The starting design was a 79-residue minibinder with two main helices, set against enhancer of yellow 2 transcription factor from Chironomidae.

Target sequence: MFNKMLSRNINDHNNVNAKRVAEQMTILRGERMLLKDYLVQSLQESGWDDKVRILCREEIAKANGLISVDSLVDRVTPKARKEIPDELKADMILKIKKVLLQAKED

Starting design: MSKEELKKVAKKIAKKSVDLYGLEITYKIMEEDKEALIKKYAKKLGLSEKEAKELFDLIVEEFKKMEKELEEELKELSQ

Here is the predicted structure of the unmutated complex.
């Protein structure tokens, strides 16, 4: 458990920081996974997947069907991100702030 | 483009968008509320503000590693 993230021969203070980093990162990784699952499900329920499909069709039509998969992804991704509902964006900001600012004690 | 290929592309776009958006929000909050986070960590963990800043910087570095790992995974899914 010691010093995996720290240089050798650092004093006890640095060992405490490495342990605390590992503990905080374990919590944050778990919370991030839960928030990601929530975001995915909320986007699916909002019909966002259908909007992404429509955006793809529009870009293919603009290119007369002559577009690579990689170009399509690059063109559609920023537009798809703009289609994320504003209320979901606000909810995610609040949930992430709660995790970060309230910092769960171990 | 075939119907099957369009479904695969839409899934890839959705996954990429969700992952990048989550990381973008996290970084933005961490930078905008940095001082508040440092003070909260110092109080809750019994650290000096200098120690809490070091902890915060290490946590940010771990999130940067997660971003690199996610981009590698997305490249593997681009098949």
């Amino acid at each position: 458990m010691f010093n995996k993230m720290l240089s050798r021969n650092i004093n006890d203070h640095n060992n405490v920081n490495a342990k605390r980093v590992a503990e905080q990162m374990t919590i944050l990784r778990g919370e991030r996974m839960l928030l990601k699952d929530y975001l995915v499900q909320s986007l699916q329920e909002s019909g966002w997947d259908d909007k992404v499909r429509i955006l793809c069709r529009e870009e293919i039509a603009k290119a007369n069907g002559l577009i690579s998969v990689d170009s399509l992804v690059d063109r559609v991704t920023p537009k798809a991100r703009k289609e994320i509902p504003d209320e979901l964006k606000a909810d995610m900001i609040l949930k992430i702030k709660k995790v970060l600012l309230q910092a769960k004690e171990d | 483009m075939s119907k099957e290929e369009l479904k695969k592309v839409a899934k890839k776009i959705a996954k990429k968008s969700v992952d990048l958006y989550g990381l973008e929000i996290t970084y933005k909050i961490m930078e905008e509320d940095k001082e508040a986070l440092i003070k909260k960590y110092a109080k809750k963990l019994g650290l000096s503000e200098k120690e809490a800043k070091e902890l915060f910087d290490l946590i940010v570095e771990e999130f940067k590693k997660m971003e690199k790992e996610l981009e590698e995974e997305l490249k593997e899914l681009s098949q």

Binder helix 1 ran along a largely hydrophobic stretch of the target, with V9 and I13 near target V69, V73 and V76, V18 and Y21 against target L39, and I25 and I29 against target I93 and I96. Binder helix 2 laid L55, I59 and F63 along the target helix bearing V21, M25 and L28. All structures and outcomes here came from computation, and none was measured by experiment. Each step altered the incumbent, the best design up to that point.

I13W/K40F left the binder's predicted hold on the target looser than the incumbent's. In helix 1, I13 had nestled among target V52, V73 and V76, and K40 had rested on target L101. The variant could not be placed reliably. Tryptophan may have been too bulky for that valine cluster, though either replacement could have been responsible.

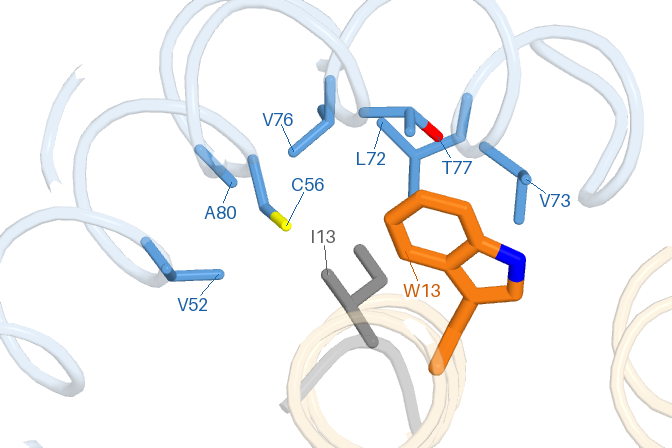
I13W near target V52, V73 and V76, with the old side chain gray, the new one orange and target residues blue. Only one of the repeated predictions is pictured each time, with dashes for its possible hydrogen bonds; the text follows the consensus of the predictions, so the two can differ.

The I13Q/L55E variant was predicted to bind far worse. Binder I13 had faced the target valines, and L55 in helix 2 had lain against target R20 and V21. No dependable pose emerged. Burying polar groups is costly, which plausibly hurt at one or both sites.

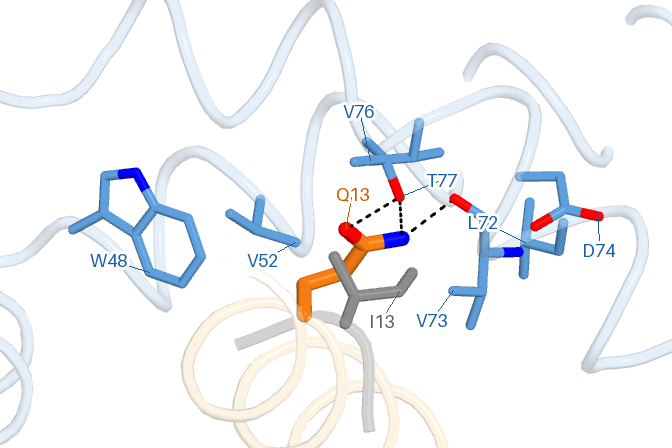
I13Q beside target W48, V52, V73 and V76.

With E54Y, the binder was expected to bind about as readily as before. E54 in helix 2 had only grazed target H13 and N17, and tyrosine found no lasting partner, suggesting a peripheral position. Small contact shifts elsewhere brought no net gain, and the incumbent stayed.

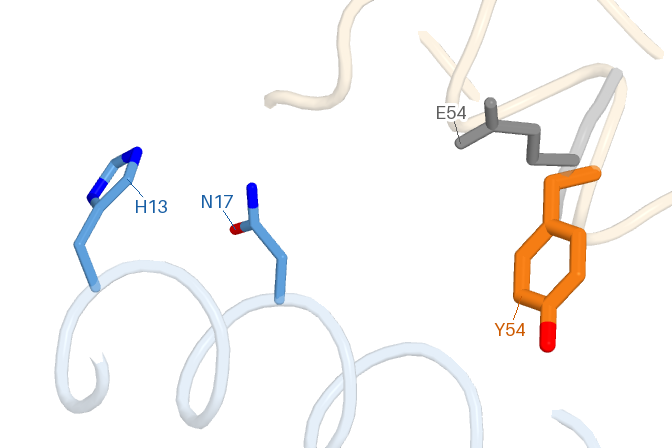
E54Y near target H13 and N17.

S17K/Y41R left the modelled hold much looser. In helix 1, S17 had sat against target W48 and R81, and Y41 against target A103. The new complex was too uncertain to read. A long, positive lysine beside target R81 might have brought crowding and repulsion, but its effect was not separated from the arginine's.

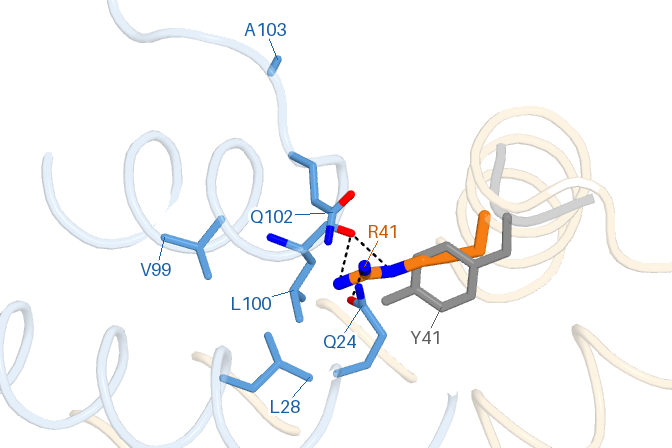
Y41R near target V99, L100, Q102 and A103.

For E62L, the prediction was worse binding. E62 in helix 2 had leaned on target M25 and formed a salt bridge with target R29. Leucine cannot pair with a charge, but without a trustworthy pose the cause of the decline remained open.

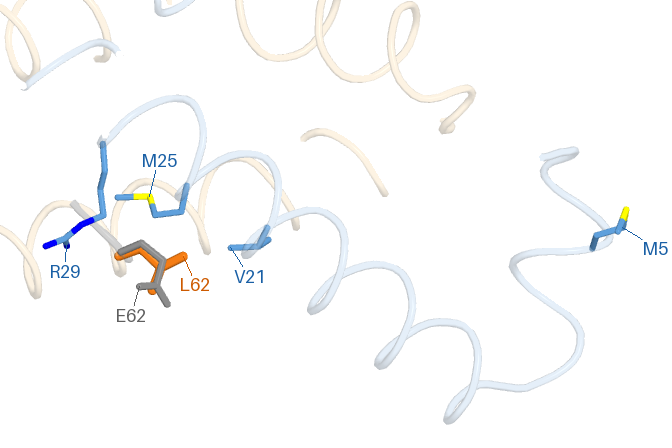
E62L beside target V21, M25 and R29.

Carrying I29W, the binder was predicted to bind far less readily. I29 in helix 1 had fitted among target I93, I96, K97 and L100, and the variant found no settled arrangement. This lone replacement kept the position hydrophobic, so the large, rigid ring probably did not fit.

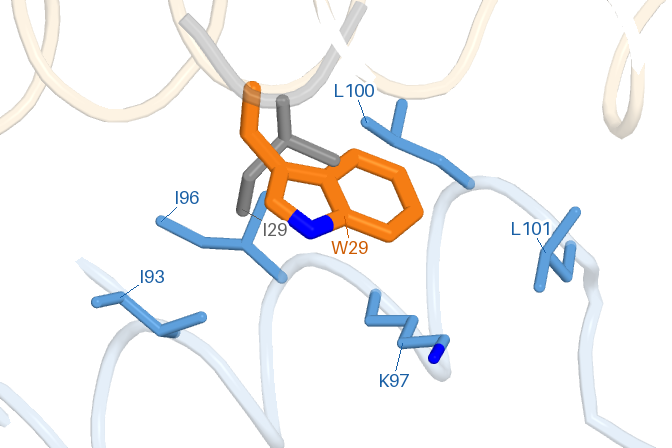
I29W among target I93, I96, K97 and L100.

D33S/E62Y left the predicted hold about as it was, and was not kept. In helix 1, serine gave up the salt bridge from D33 to target K97 and merely brushed target L101. In helix 2, tyrosine still touched target M25 but lost the bridge to R29. Neither bridge seemed indispensable, although a new hydrogen bond from binder K44 to target Q102 may have compensated. Lost charge alone therefore looked an incomplete explanation for E62L.

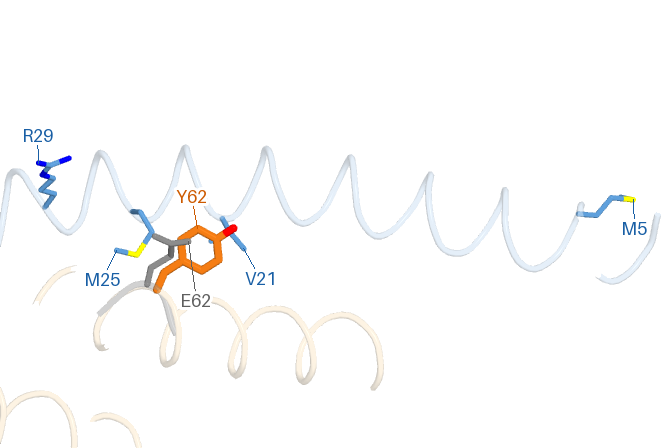
E62Y beside target V21, M25 and R29.

The I25V variant was computed to bind about the same. Valine in helix 1 reached target I93 and I96 just as isoleucine had, so the patch apparently tolerated a slightly smaller branched side chain. Added contacts, including binder Y21 with target M92, did not displace the incumbent.

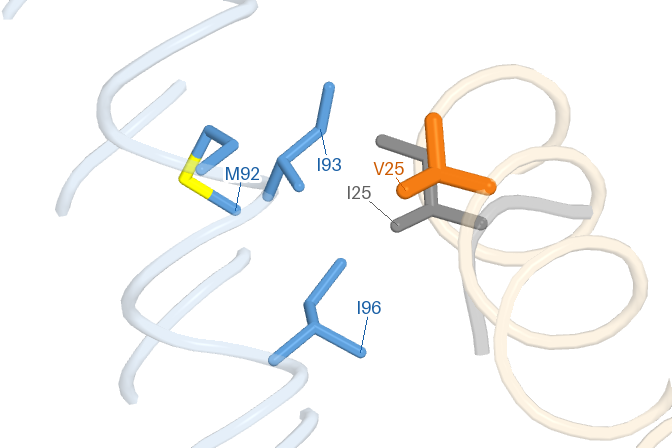
I25V against target M92, I93 and I96.

With A10S/F63G, the binder was expected to bind less readily, and its placement became uncertain. A10 in helix 1 had hardly reached target V52, whereas F63 in helix 2 had covered target M25 and L28. Glycine removes that packing and tends to destabilize helices, making it the likelier, though unproven, cause.

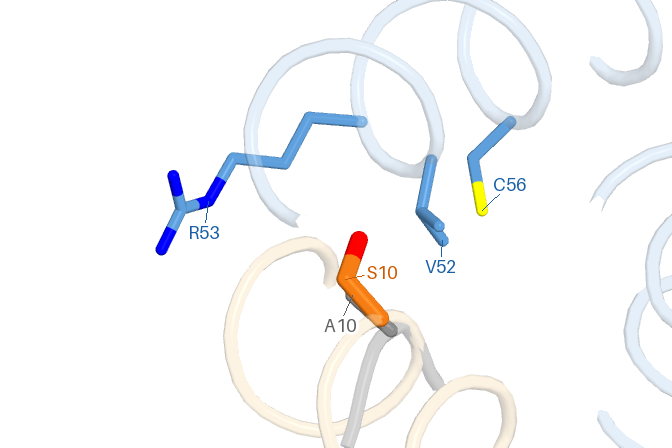
A10S near target V52, R53 and C56.

Y21G/I29L left the modelled hold far looser, with no credible pose. In helix 1, Y21 had spanned target L39, I84 and K89, while I29 had occupied the patch around target I96. Losing the aromatic ring could have opened a gap, and leucine's different branching could have fitted poorly. The two effects could not be told apart.

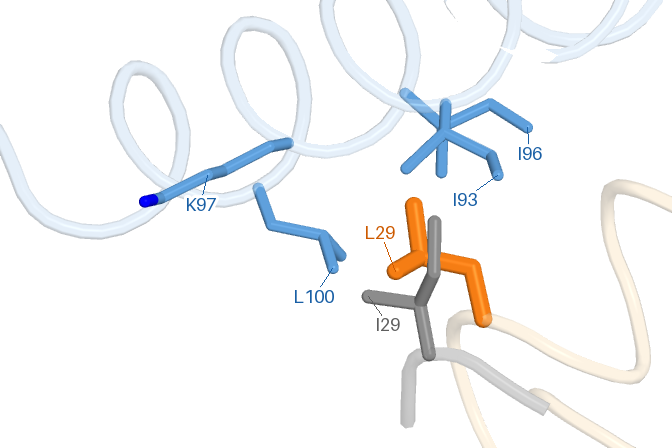
I29L among target I93, I96, K97 and L100.

The L20F/D33N variant was predicted to bind far better and became the incumbent. Both sites lay in helix 1. Phenylalanine only skimmed target R81, as leucine had, while asparagine traded the salt bridge with target K97 for glancing contact with K97 and L101. Farther away, binder M1 gained target I67, binder V9 and K16 gained target V73, and binder A14 left target W48. The helix may have settled differently, but local contacts did not explain so large a gain, and neither replacement could be credited alone.

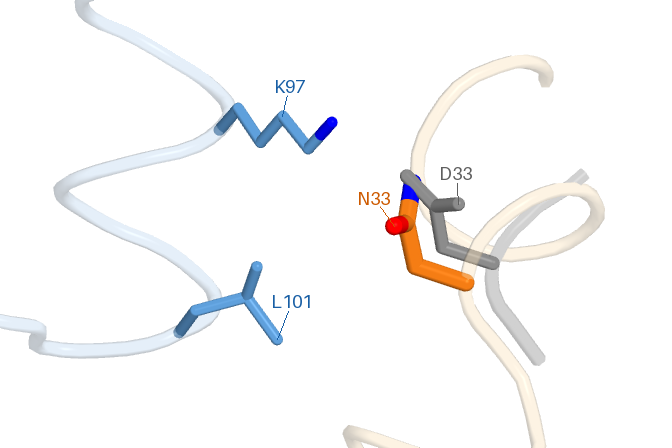
D33N beside target K97 and L101.

Given M1I/E54S, the binder was predicted to bind much less readily than the new incumbent. At the binder's N-terminus, M1 had reached target I60, I67, V69 and L72, but isoleucine retained only I60. Position 54 stayed marginal, brushing target V16 instead of N17. Methionine's flexible reach was probably the greater loss, although it was not tested separately.

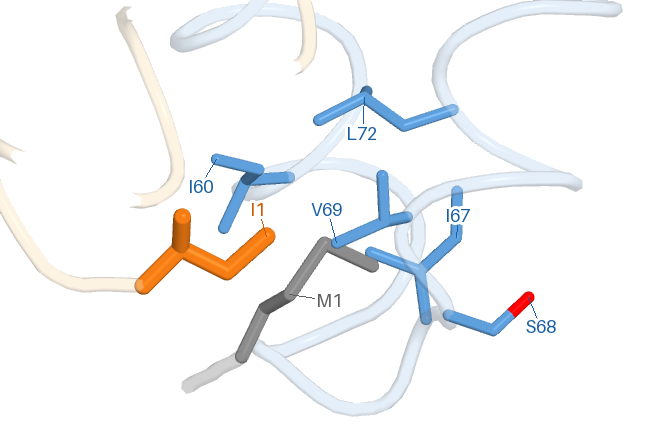
M1I near target I60, I67, V69 and L72.

K12A/E69D left the predicted hold far looser. K12 in helix 1 had paired with target D70 and lain across target V73, and alanine did neither. Binder position 69 in helix 2 had no stable partner before or after. Binder M1 and V9 also lost contacts, suggesting that the lysine helped seat this end of the helix, though the aspartate may have contributed to the decline.

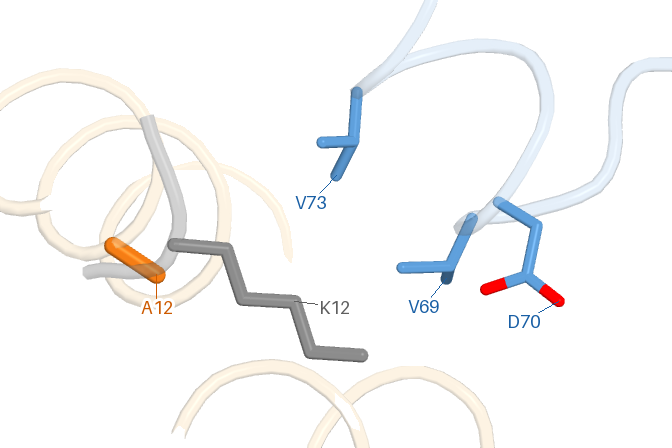
K12A near target V69, D70 and V73.

For E73F, the prediction was far worse binding. Binder E73 in helix 2 had made no sustained contact with the target, yet the variant could not be positioned with confidence. The contacts offered no explanation. An exposed hydrophobic ring might have disturbed the binder itself.

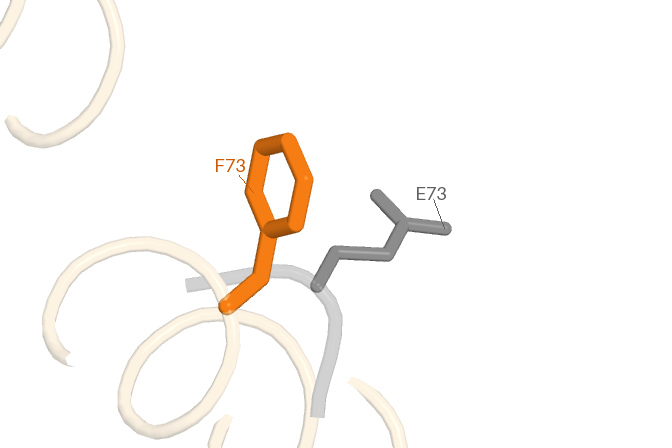
E73F, with no target residue close enough to be drawn.

With S17P/D19T, the binder was expected to bind far less readily, and no reliable complex formed in the model. In helix 1, S17 had touched target W48, while D19 had made a backbone hydrogen bond to target R32 and a salt bridge with target K36. Proline disrupts helical hydrogen bonding and threonine lacks the charge, so either could have done the damage.

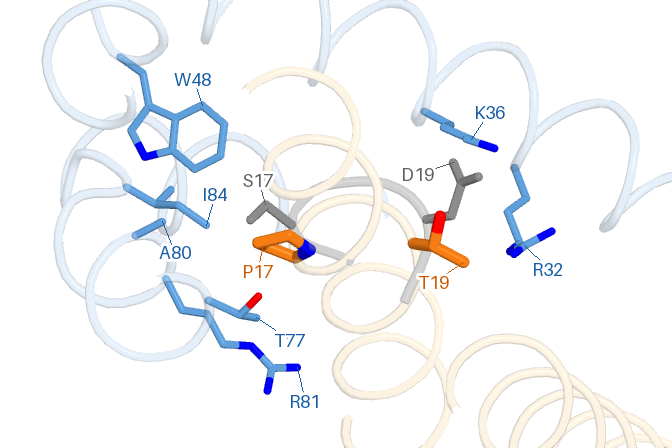
S17P/D19T near target R32, K36, W48 and R81.

G22L left the predicted hold tighter and was carried forward. Glycine in helix 1 had scarcely met target R32 and I96, whereas leucine packed against target K36 and L39. Binder D19 added a salt bridge with target R32, while binder L23 lost R32 and binder T26 lost target L100. Leucine probably filled vacant space and may also have steadied the helix.

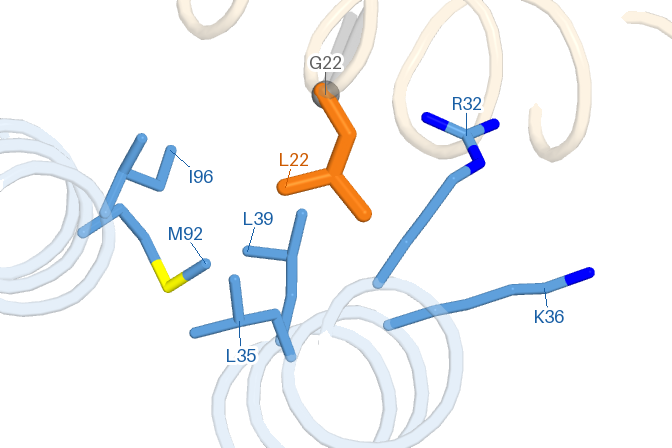
G22L among target R32, K36, L39 and I96.

The E69K variant was computed to bind far worse. In this incumbent, E69 in helix 2 had formed a salt bridge with target R29, and lysine found no steady partner. The reversed charge likely turned attraction into repulsion. Distant contacts slipped too, including binder M1 with target I67 and binder V9 with target V73.

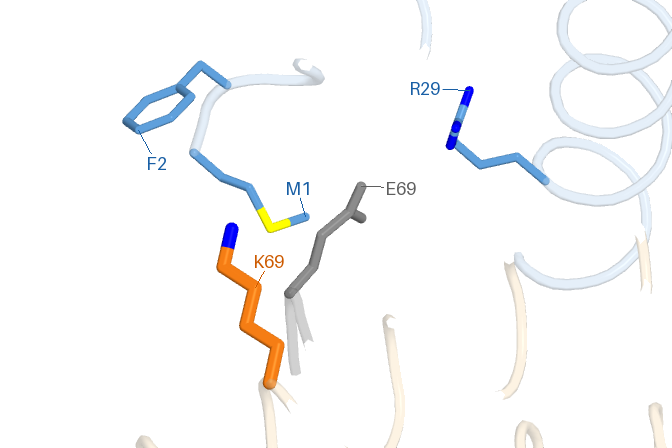
E69K near target M1, F2 and R29.

The best design overall carried L20F/G22L/D33N. It had a confidently modelled interface and was predicted to bind far better than the starting design.

Final design: MSKEELKKVAKKIAKKSVDFYLLEITYKIMEENKEALIKKYAKKLGLSEKEAKELFDLIVEEFKKMEKELEEELKELSQ

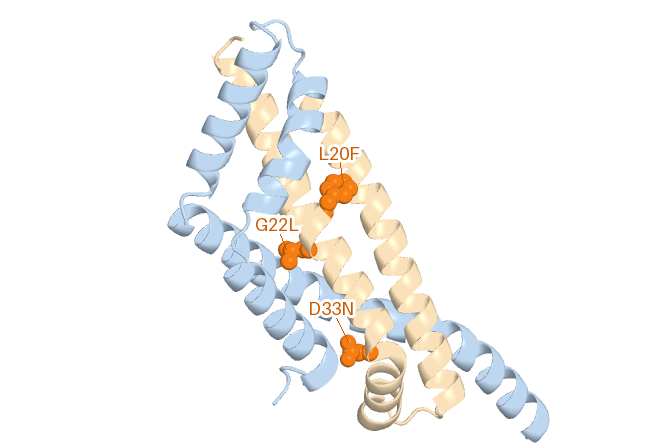
The final complex, with the target pale blue, the binder pale orange and side chains that differ from the start as orange spheres.

Taken together, the predictions favored closely fitted hydrophobic side chains along binder helix 1: isoleucine at 13 for the target's valine cluster, leucine at 22 for target K36 and L39, isoleucine or valine at 25, and isoleucine at 29 for the patch around target I96 and L100. They also favored the F20/N33 pair, for unclear reasons. Binder M1, Y21, L55 and F63 supplied further nonpolar packing and appeared worth keeping, although, like I13, they were changed only in pairs.

Around that core, the favored designs matched charges, setting binder K12 against target D70, binder D19 against target R32 and K36, and binder E69 against target R29. The bridges at binder positions 33 and 62 seemed negotiable. The clearest things to avoid were tryptophan at 29, lysine at 69, leucine at 62 and phenylalanine at 73. Less directly, the predictions argued against polar groups at hydrophobic contacts and against introducing glycine or proline within the helices.